# Editing a minibinder against an Ignavibacteriota nucleotidyltransferase family protein

The surface covered by this binder brings together helix, strand and loop, mixing aromatic and other nonpolar side chains with acidic ones. It belongs to the target, a nucleotidyltransferase family protein from Ignavibacteriota. The binder is a helical miniprotein of 71 residues.

Target sequence: MTEELDTLRRVVGKLEEGGFNYMLTGSMAMGFYSIPRMTRHSDIVIVLSDKDIGKFVRLFEEDFYVDEYMVRESWNSKLMFNIFDKKSLFKIDFIIMQNETYEVLKFERKRRFTFEGFEINVISIEDLIVSKLFWARNSESQTQLKDVKNLLKNATEKDYLLKTIKDLDLDDMYKKISLADE

Starting binder: SPPTEEEKEFVKRLHELLKALFRVGTDADKIRVLEQMADLVDANPEGNEDLEETLRGMSPAAYERYKRIRQ

Predicted starting complex, target first:
């Protein structure tokens, strides 16, 4: 088990112990569906209420660099916060789940995996594709386009994927990726 | 492989500067903290991408100030 996966295992273990709802997303999540890429951090969407911030910090403060003030400020401004594993120095970026229609749908569609001796909640492959298309539209990243091509090989809910792409105005971006694959 | 002492010190200092950024009260003090972050990255250039991503996610205003300092 790599240090990054060991950090992730320990983070997930603490989140489950504390009863937090969460979902792995971003490039680390890609490794559950397709060809993994090395990444310097993990991205985790978390449901976090004001009342639970103290409990969250207590779960992590012994083993991780975490600061309650920063977590509270990020919670108030609906932004992200991070923690660092003291052991590996690996960064975990926590994205506070927003109560918006598509964000709720993604969270409801999360998948449960058993991986290297632990269980983890992960964004669905279709929603991961959508997330990467959204990112690629704004950045023109060739890496994100290659990621989408690889993920498409394993996506199975094609009707959902295409409808979601259209609803989010990503169909022009999707067309470019599909045609490039020819 | 285990982190080097240099890597440990970088992350420890980065975390302390991030904590300070949220706690200082004046714009002048915020700028001074961001300047120390720029100095930290100048000594450890491989960390700049992580620092910029961290600032963008936590405080877009601090990110914009940091970018101006780097110019």
């Amino acid at each position: 088990m790599t240090e990054e996966l060991d950090t992730l295992r320990r983070v997930v273990g603490k989140l489950e112990e504390g009863g937090f709802n969460y979902m792995l997303t971003g490039s680390m999540a890609m490794g559950f569906y397709s060809i993994p890429r090395m990444t310097r951090h993990s991205d985790i969407v978390i449901v976090l209420s004001d009342k639970d911030i103290g409990k969250f910090v207590r779960l992590f403060e012994e083993d991780f660099y975490v600061d309650e003030y920063m977590v509270r400020e990020s919670w108030n401004s609906k932004l992200m916060f991070n923690i660092f594993d003291k052991k590996s120095l690996f960064k975990i970026d926590f994205i506070i789940m927003q109560n918006e229609t598509y964000e709720v749908l993604k969270f409801e569609r999360k998948r449960r995996f058993t991986f290297e001796g632990f269980e983890i909640n992960v964004i669905s492959i279709e929603d991961l594709i959508v997330s990467k298309l959204f990112w690629a539209r704004n950045s023109e990243s060739q890496t994100q386009l290659k990621d989408v091509k690889n993920l498409l090989k394993n996506a199975t809910e094609k009707d959902y994927l295409l409808k979601t792409i259209k609803d989010l105005d990503l169909d022009d971006m999707y067309k470019k990726i599909s045609l490039a694959d020819e | 492989s285990p982190p080097t002492e240099e890597e440990k010190e970088f992350v420890k200092r980065l975390h302390e500067l991030l904590k300070a950024l949220f706690r200082v009260g004046t714009d002048a003090d915020k700028i001074r903290v961001l300047e120390q972050m720029a100095d930290l990255v100048d000594a450890n250039p491989e960390g700049n991408e992580d620092l910029e991503e961290t600032l963008r996610g936590m405080s877009p205003a601090a990110y914009e100030r940091y970018k101006r300092i780097r110019q």

On the target, Tyr65, Val66 and Asp67 lie in a loop leading to the helix that carries Tyr69, Met70 and Glu73. Phe84 sits on a strand, and Leu79, Met80 and Leu89 lie in loops.

All structures and binding outcomes here are computed, and none comes from an experiment. Each mutant is made from, and compared with, the best design so far, called the baseline.

## 1. Gly57 to Phe

Binder Gly57, in helix 3, forms a hydrogen bond between its backbone and that of target Met80. What happens when it becomes Phe?

Prediction: Computed binding goes down. Phe57 rests against target Met80 and Asp93, but the hydrogen bond disappears, as does binder Pro60's contact with target Leu79. The ring probably holds the backbones apart.

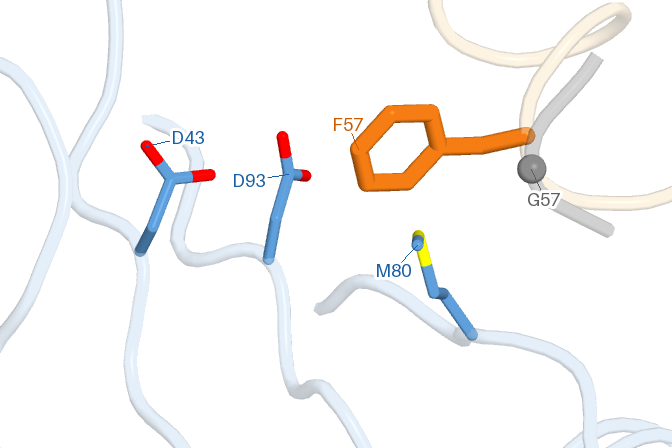
Gly57 to Phe, with the old residue gray, the new side chain orange, and target Asp43, Met80 and Asp93 blue. Each close-up shows one of several predicted models, with close polar atoms joined by dashes; the discussion ignores those that don't recur across predictions.

## 2. Met58 to Trp

Binder Met58, also in helix 3, lies against target Met70. How does Trp fare here?

Prediction: The edit is predicted to be harmful. Trp58 touches target Met70 and Phe81, while binder Pro60 leaves target Leu79. The bulky ring may disturb the fit of its neighbors.

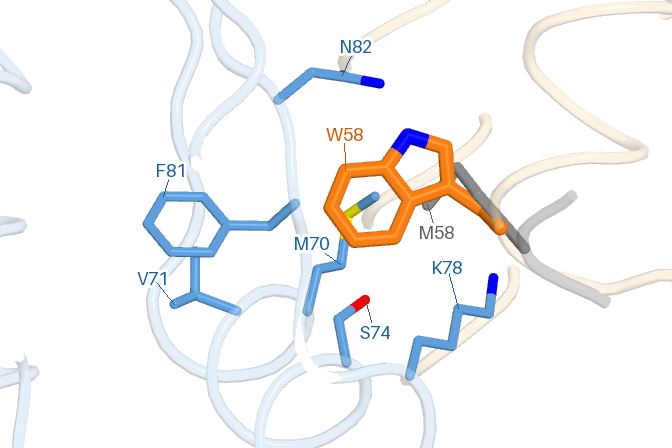
Met58 to Trp, with the old binder laid onto the new pose, near target Met70, Ser74 and Phe81.

## 3. Glu53 to Lys

In binder helix 3, Glu53 only grazes target His41. What does reversing its charge with Lys do?

Prediction: The reversal is predicted to be deleterious. Lys53 meets His41 just as lightly, and binder Pro60 loses target Leu79. The contacts at position 53 offer no clear explanation.

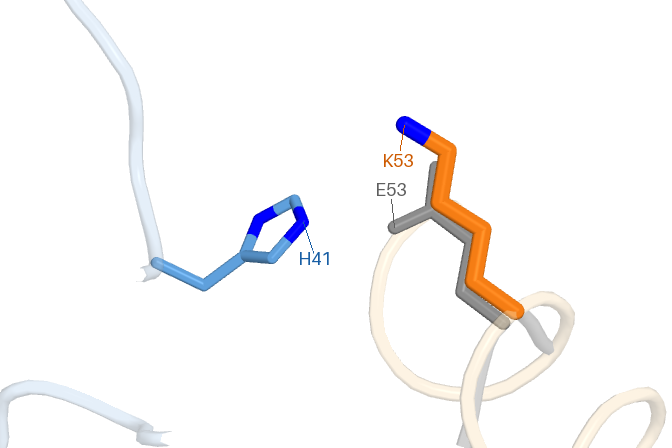
Glu53 to Lys beside target His41.

## 4. Gly57 to Asp

Suppose binder Gly57, with its backbone hydrogen bond to target Met80, becomes Asp. What follows?

Prediction: Computed binding goes down. Asp57 touches Met80 without the hydrogen bond and sits near target Asp93, and binder Pro60 parts from target Leu79. Repulsion between the acids may add to the cost of fitting a side chain here.

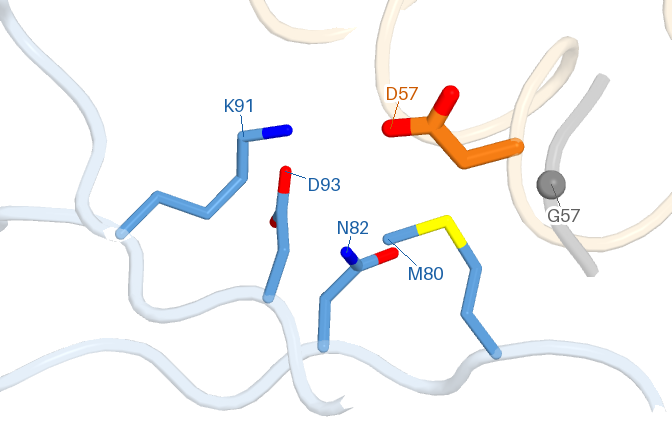
Gly57 to Asp among target Met80, Asn82, Lys91 and Asp93.

## 5. Glu7 to Thr

Glu7, in binder helix 1, makes only glancing contact with target Leu89. What is the effect of Thr?

Prediction: This edit is predicted to be very harmful. Thr7 actually makes fuller contact with Leu89, so the contacts do not explain the loss. One possibility is that Thr, which branches close to the backbone, destabilizes the helix.

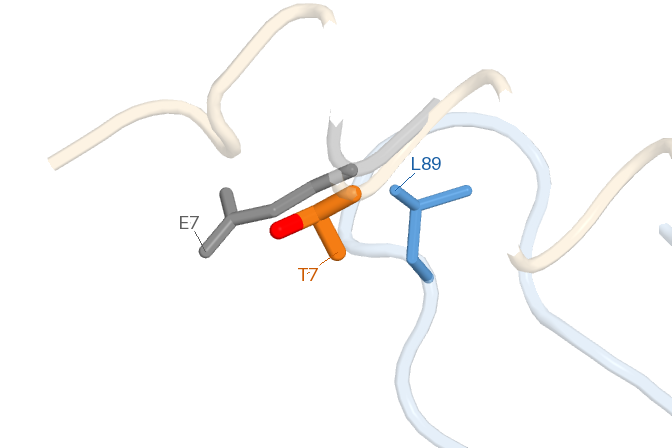
Glu7 to Thr next to target Leu89.

## 6. Lys19 to Arg

Binder Lys19, in helix 1, leans on target Asp67. How does Arg compare?

Prediction: With Arg, computed binding goes down. Arg19 keeps the contact and adds a salt bridge to Asp67, and binder Asp50 now touches target Arg40. These gains leave the result unexplained, and show that a new salt bridge need not improve a design.

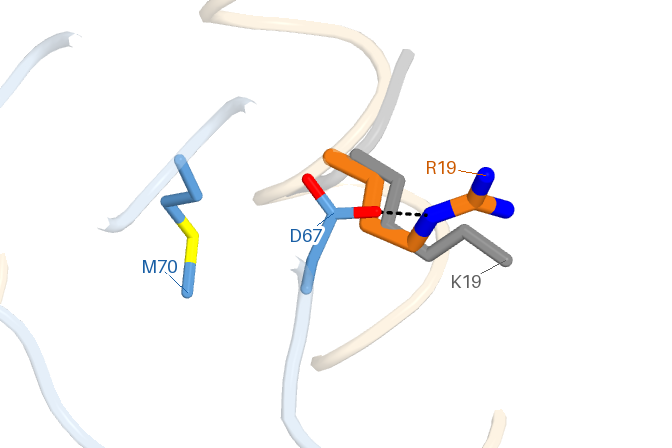
Lys19 to Arg with target Asp67 and Met70.

## 7. Met58 to Ser

What if binder Met58, which meets target Met70 from helix 3, is shortened to Ser?

Prediction: The edit is predicted to be neutral, and the baseline stays. Ser58 merely brushes target Ser74, Leu79 and Met80. Together with the Trp mutant, this suggests that the position tolerates losing bulk better than gaining it.

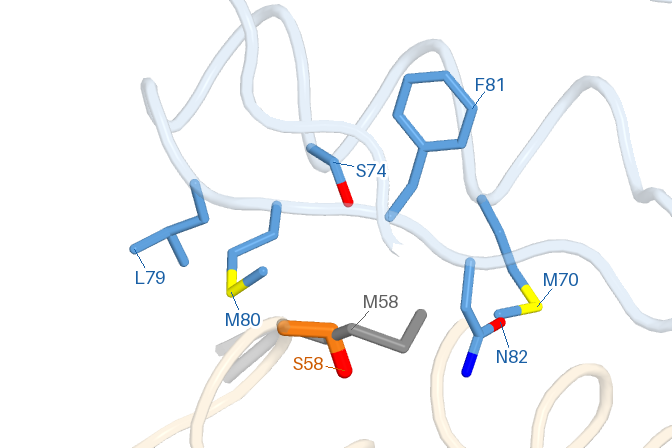
Met58 to Ser near target Met70, Ser74, Leu79 and Met80.

## 8. Leu14 to Gly

Leu14, in binder helix 1, has only a marginal contact with target Phe84. What happens when Gly replaces it?

Prediction: Computed binding goes down sharply, and the binder can no longer be placed reliably on the target. Leu14 probably supports the binder's own structure, whereas Gly removes nonpolar bulk and tends to loosen helices.

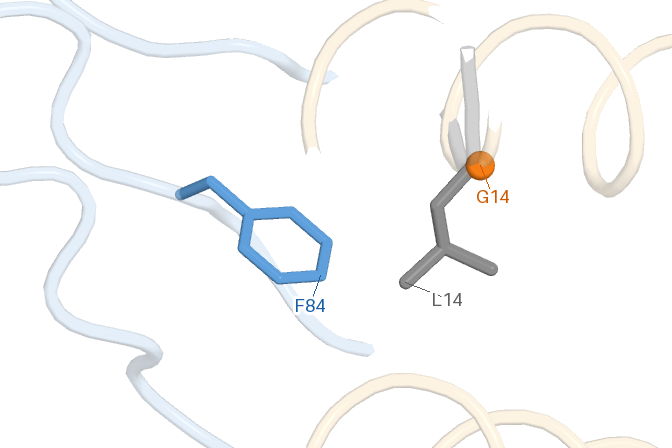
Leu14 to Gly, with the mutant laid onto the baseline pose, beside target Phe84.

## 9. Phe22 to Trp

From helix 1, binder Phe22 lies across target Tyr69, Met70 and Glu73. What does changing it to Trp do?

Prediction: The larger ring is predicted to be deleterious. Trp22 touches the same residues, so the contacts give no reason, though its shape may suit this helical surface less well.

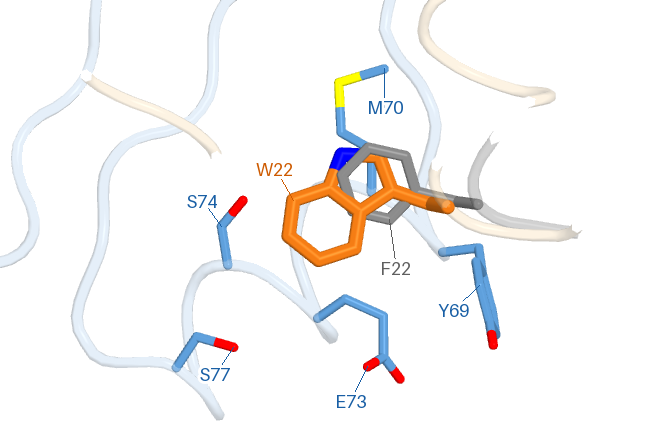
Phe22 to Trp with target Tyr69, Met70, Glu73, Ser74 and Ser77.

## 10. Gly57 to Ala

Ala adds a methyl group to binder Gly57, whose backbone bonds to that of target Met80. What is the result?

Prediction: Ala is predicted to be harmful. It touches Met80, but the hydrogen bond is gone and binder Pro60 loses target Leu79. Phe, Asp and Ala share this pattern, suggesting that the close backbone approach depends on Gly.

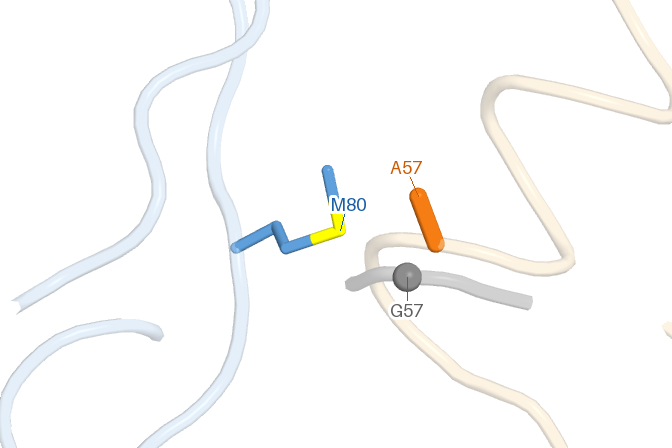
Gly57 to Ala beside target Met80.

## 11. His15 to Arg

Binder His15, in helix 1, sits against target Tyr65 and Val66. How does the design respond to Arg?

Prediction: The edit is predicted to be highly deleterious, and no dependable bound arrangement emerges. A long, flexible, charged side chain may be a poor substitute for a compact ring on this largely nonpolar patch.

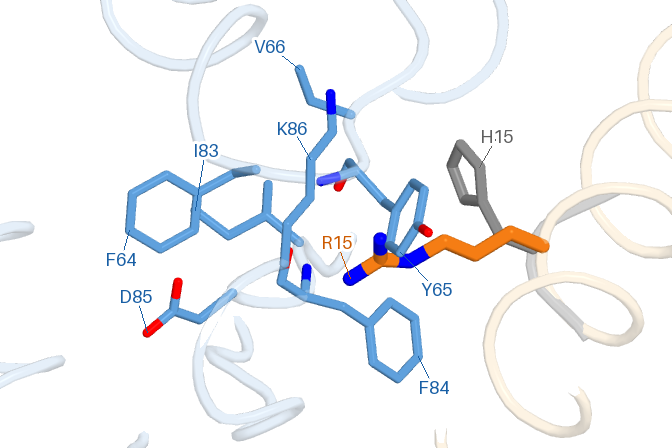
His15 to Arg, with the mutant laid onto the baseline pose, near target Tyr65, Val66, Phe84 and Lys86.

## 12. Val11 to Asp

Val11, in binder helix 1, nestles among target Tyr65, Phe84 and Leu89. What does Asp do in its place?

Prediction: Computed binding goes down steeply, and the binder's position becomes uncertain. The likely cause is the cost of stripping water from a charged group to bury it among aromatic and aliphatic side chains.

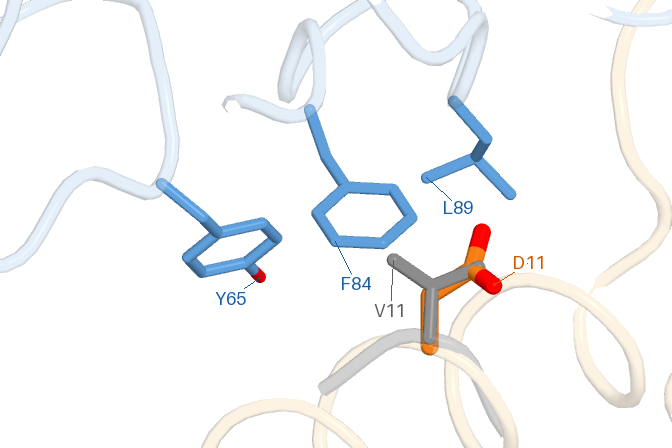
Val11 to Asp, with the mutant laid onto the baseline pose, among target Tyr65, Phe84 and Leu89.

## 13. His15 to Phe

What happens if binder His15, the helix 1 neighbor of target Tyr65 and Val66, becomes Phe?

Prediction: Computed binding goes up, and this mutant becomes the baseline. Phe15 keeps those contacts and also reaches target Asp67 and Met70. An uncharged, nonpolar ring seems to cover this patch more fully than His, without the charge that Arg brings.

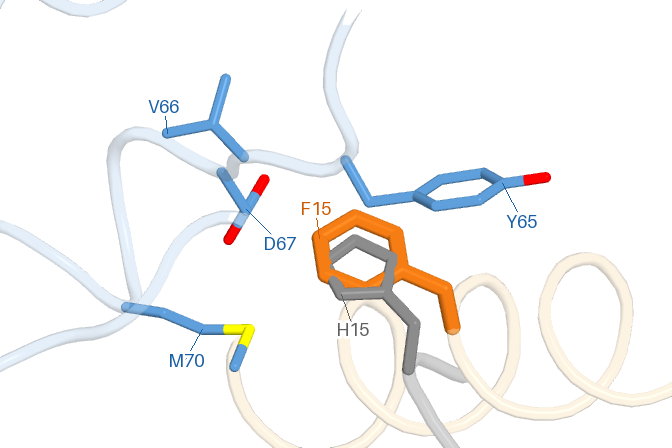
His15 to Phe with target Tyr65, Val66, Asp67 and Met70.

## 14. Arg23 to Lys

Binder Arg23, in helix 1, forms a salt bridge with target Asp67 and rests on target Tyr69. What follows a swap to Lys?

Prediction: The swap is predicted to be very harmful. Lys23 has no lasting contact with the target. Elsewhere, binder Glu53 nears the like-charged target Asp93, binder Thr54 meets target Phe84, and binder Ser59 hydrogen-bonds to target Glu73. Positive charge alone appears insufficient: Arg's reach and flat guanidinium group probably let it engage the acid and the ring together.

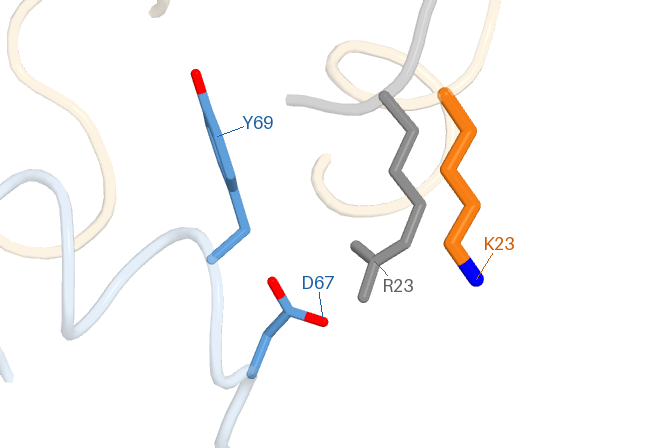
Arg23 to Lys near target Asp67 and Tyr69.

## 15. Asp50 to Ser

Asp50 lies in a binder loop and makes no consistent contact with the target. What does Ser do here?

Prediction: Ser is predicted to be beneficial, and it joins Phe15 in the baseline. Ser50 has no regular target partner either, so direct contacts cannot account for the gain. A change in the loop's shape or charge may be responsible.

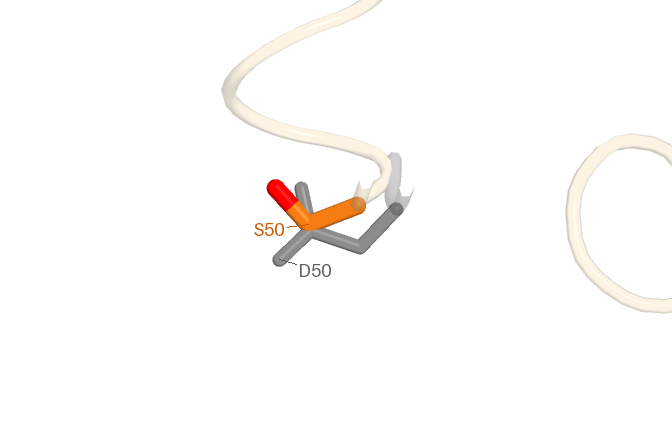
Asp50 to Ser, with no target residue close enough to draw.

## 16. Gly25 to Lys

Binder Gly25 is a loop residue without a stable target contact. What is the effect of Lys?

Prediction: The edit is predicted to be harmless but brings no clear gain, and it is not carried forward. Lys25 also stays free of the target, presumably pointing into solvent.

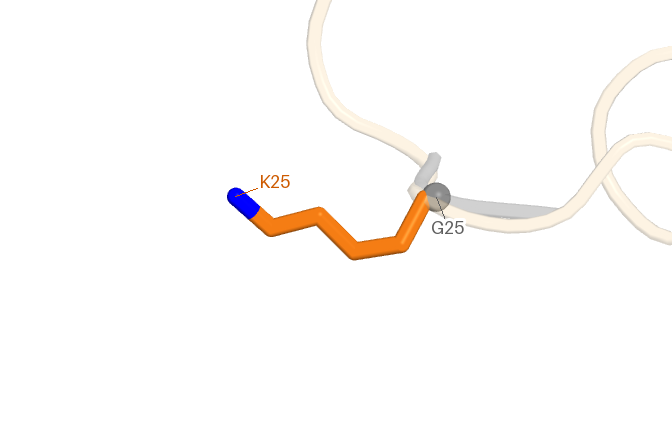
Gly25 to Lys, with no target residue near enough to show.

## 17. Ala61 to Glu

In the current baseline, Ala61 of binder helix 4 sits against target Glu73. What happens when Ala61 becomes Glu?

Prediction: Computed binding goes down a great deal. Glu61 holds no persistent target contact, and binder Pro60 loses target Leu79, although binder Phe22 gains target Tyr69 and binder Glu49 forms a salt bridge with target Arg40. A larger, acidic side chain probably both crowds and repels Glu73.

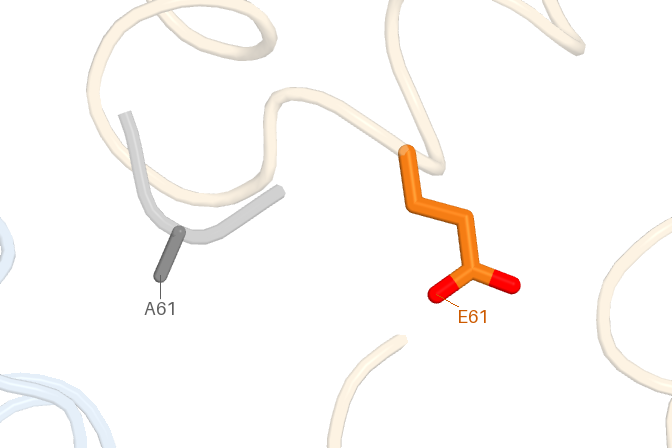
Ala61 to Glu, with the old binder laid onto the new pose and no target residue close enough to draw.

## 18. Phe22 to Met

Binder Phe22, in helix 1, contacts target Met70 and Glu73 in this baseline. How does Met fare?

Prediction: Met is predicted to be harmful. The binder shifts, with Met22 touching target Tyr69, Met70 and Glu73, and binder Met58 reaching Met70. Binder Gly57 loses its backbone hydrogen bond, which in this baseline goes to target Lys91, while binder Pro60 and Ala61 leave target Met80 and Glu73, respectively. Phe may seat the binder better than either flexible Met or larger Trp.

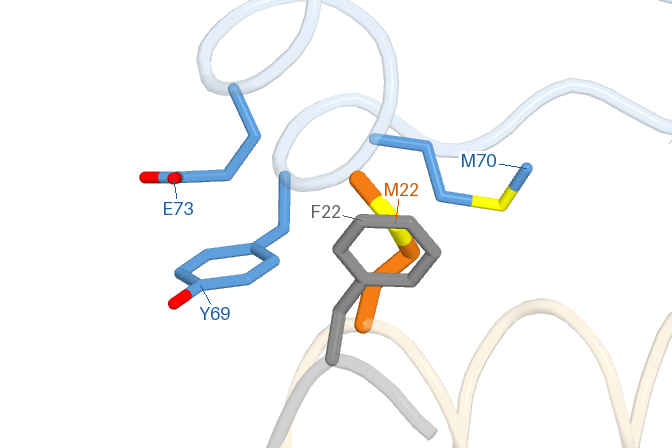
Phe22 to Met, with the old binder laid onto the new pose, near target Tyr69, Met70 and Glu73.

## The best design and what the target wants

The best design carries His15 to Phe and Asp50 to Ser. Its predicted binding is far better than that of the starting binder, and its interface is modelled with confidence.

Final binder: SPPTEEEKEFVKRLFELLKALFRVGTDADKIRVLEQMADLVDANPEGNESLEETLRGMSPAAYERYKRIRQ

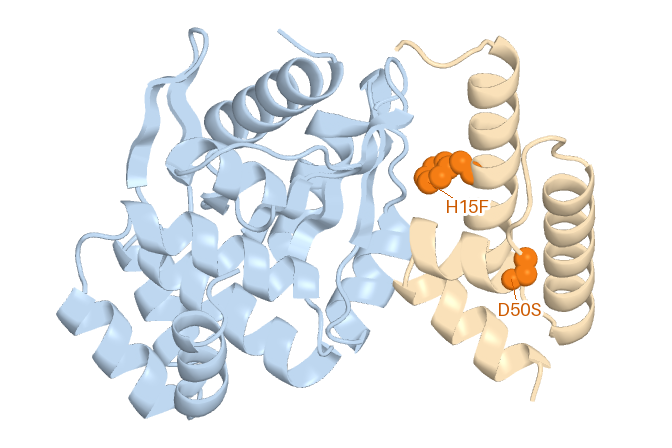
The whole final complex, with the target pale blue, the binder pale orange, and the changed side chains, Phe15 and Ser50, as orange spheres.

The predictions favor a binder whose helix 1 presents well-fitted nonpolar side chains: Val11 against target Tyr65 and Leu89, Phe15 across target Tyr65, Val66, Asp67 and Met70, and Phe22 against target Met70 and Glu73. Binder Leu18 also meets Met70, though no mutant tests it. Around target Asp67, the preferred binder residues are Arg23 and Lys19, and exchanging Arg and Lys at either position lowers computed binding.

In binder helices 3 and 4, the predictions favor small residues at close approaches: Gly57, whose backbone bonds to target Lys91 in the final model, and Ala61 beside target Glu73. Binder Pro60 rests on target Leu79 and Met80, and binder Arg65 forms a salt bridge with Glu73, but neither is tested. Binder position 58 accepts Met or Ser, and loop position 50 does better with Ser than Asp.

On the binder, the predictions argue against Asp at 11, Arg at 15, Trp at 22 or 58, Met at 22, a side chain at 57 and Glu at 61. They also favor keeping Glu7, Leu14 and Glu53, which matter more than their faint contacts with the target suggest.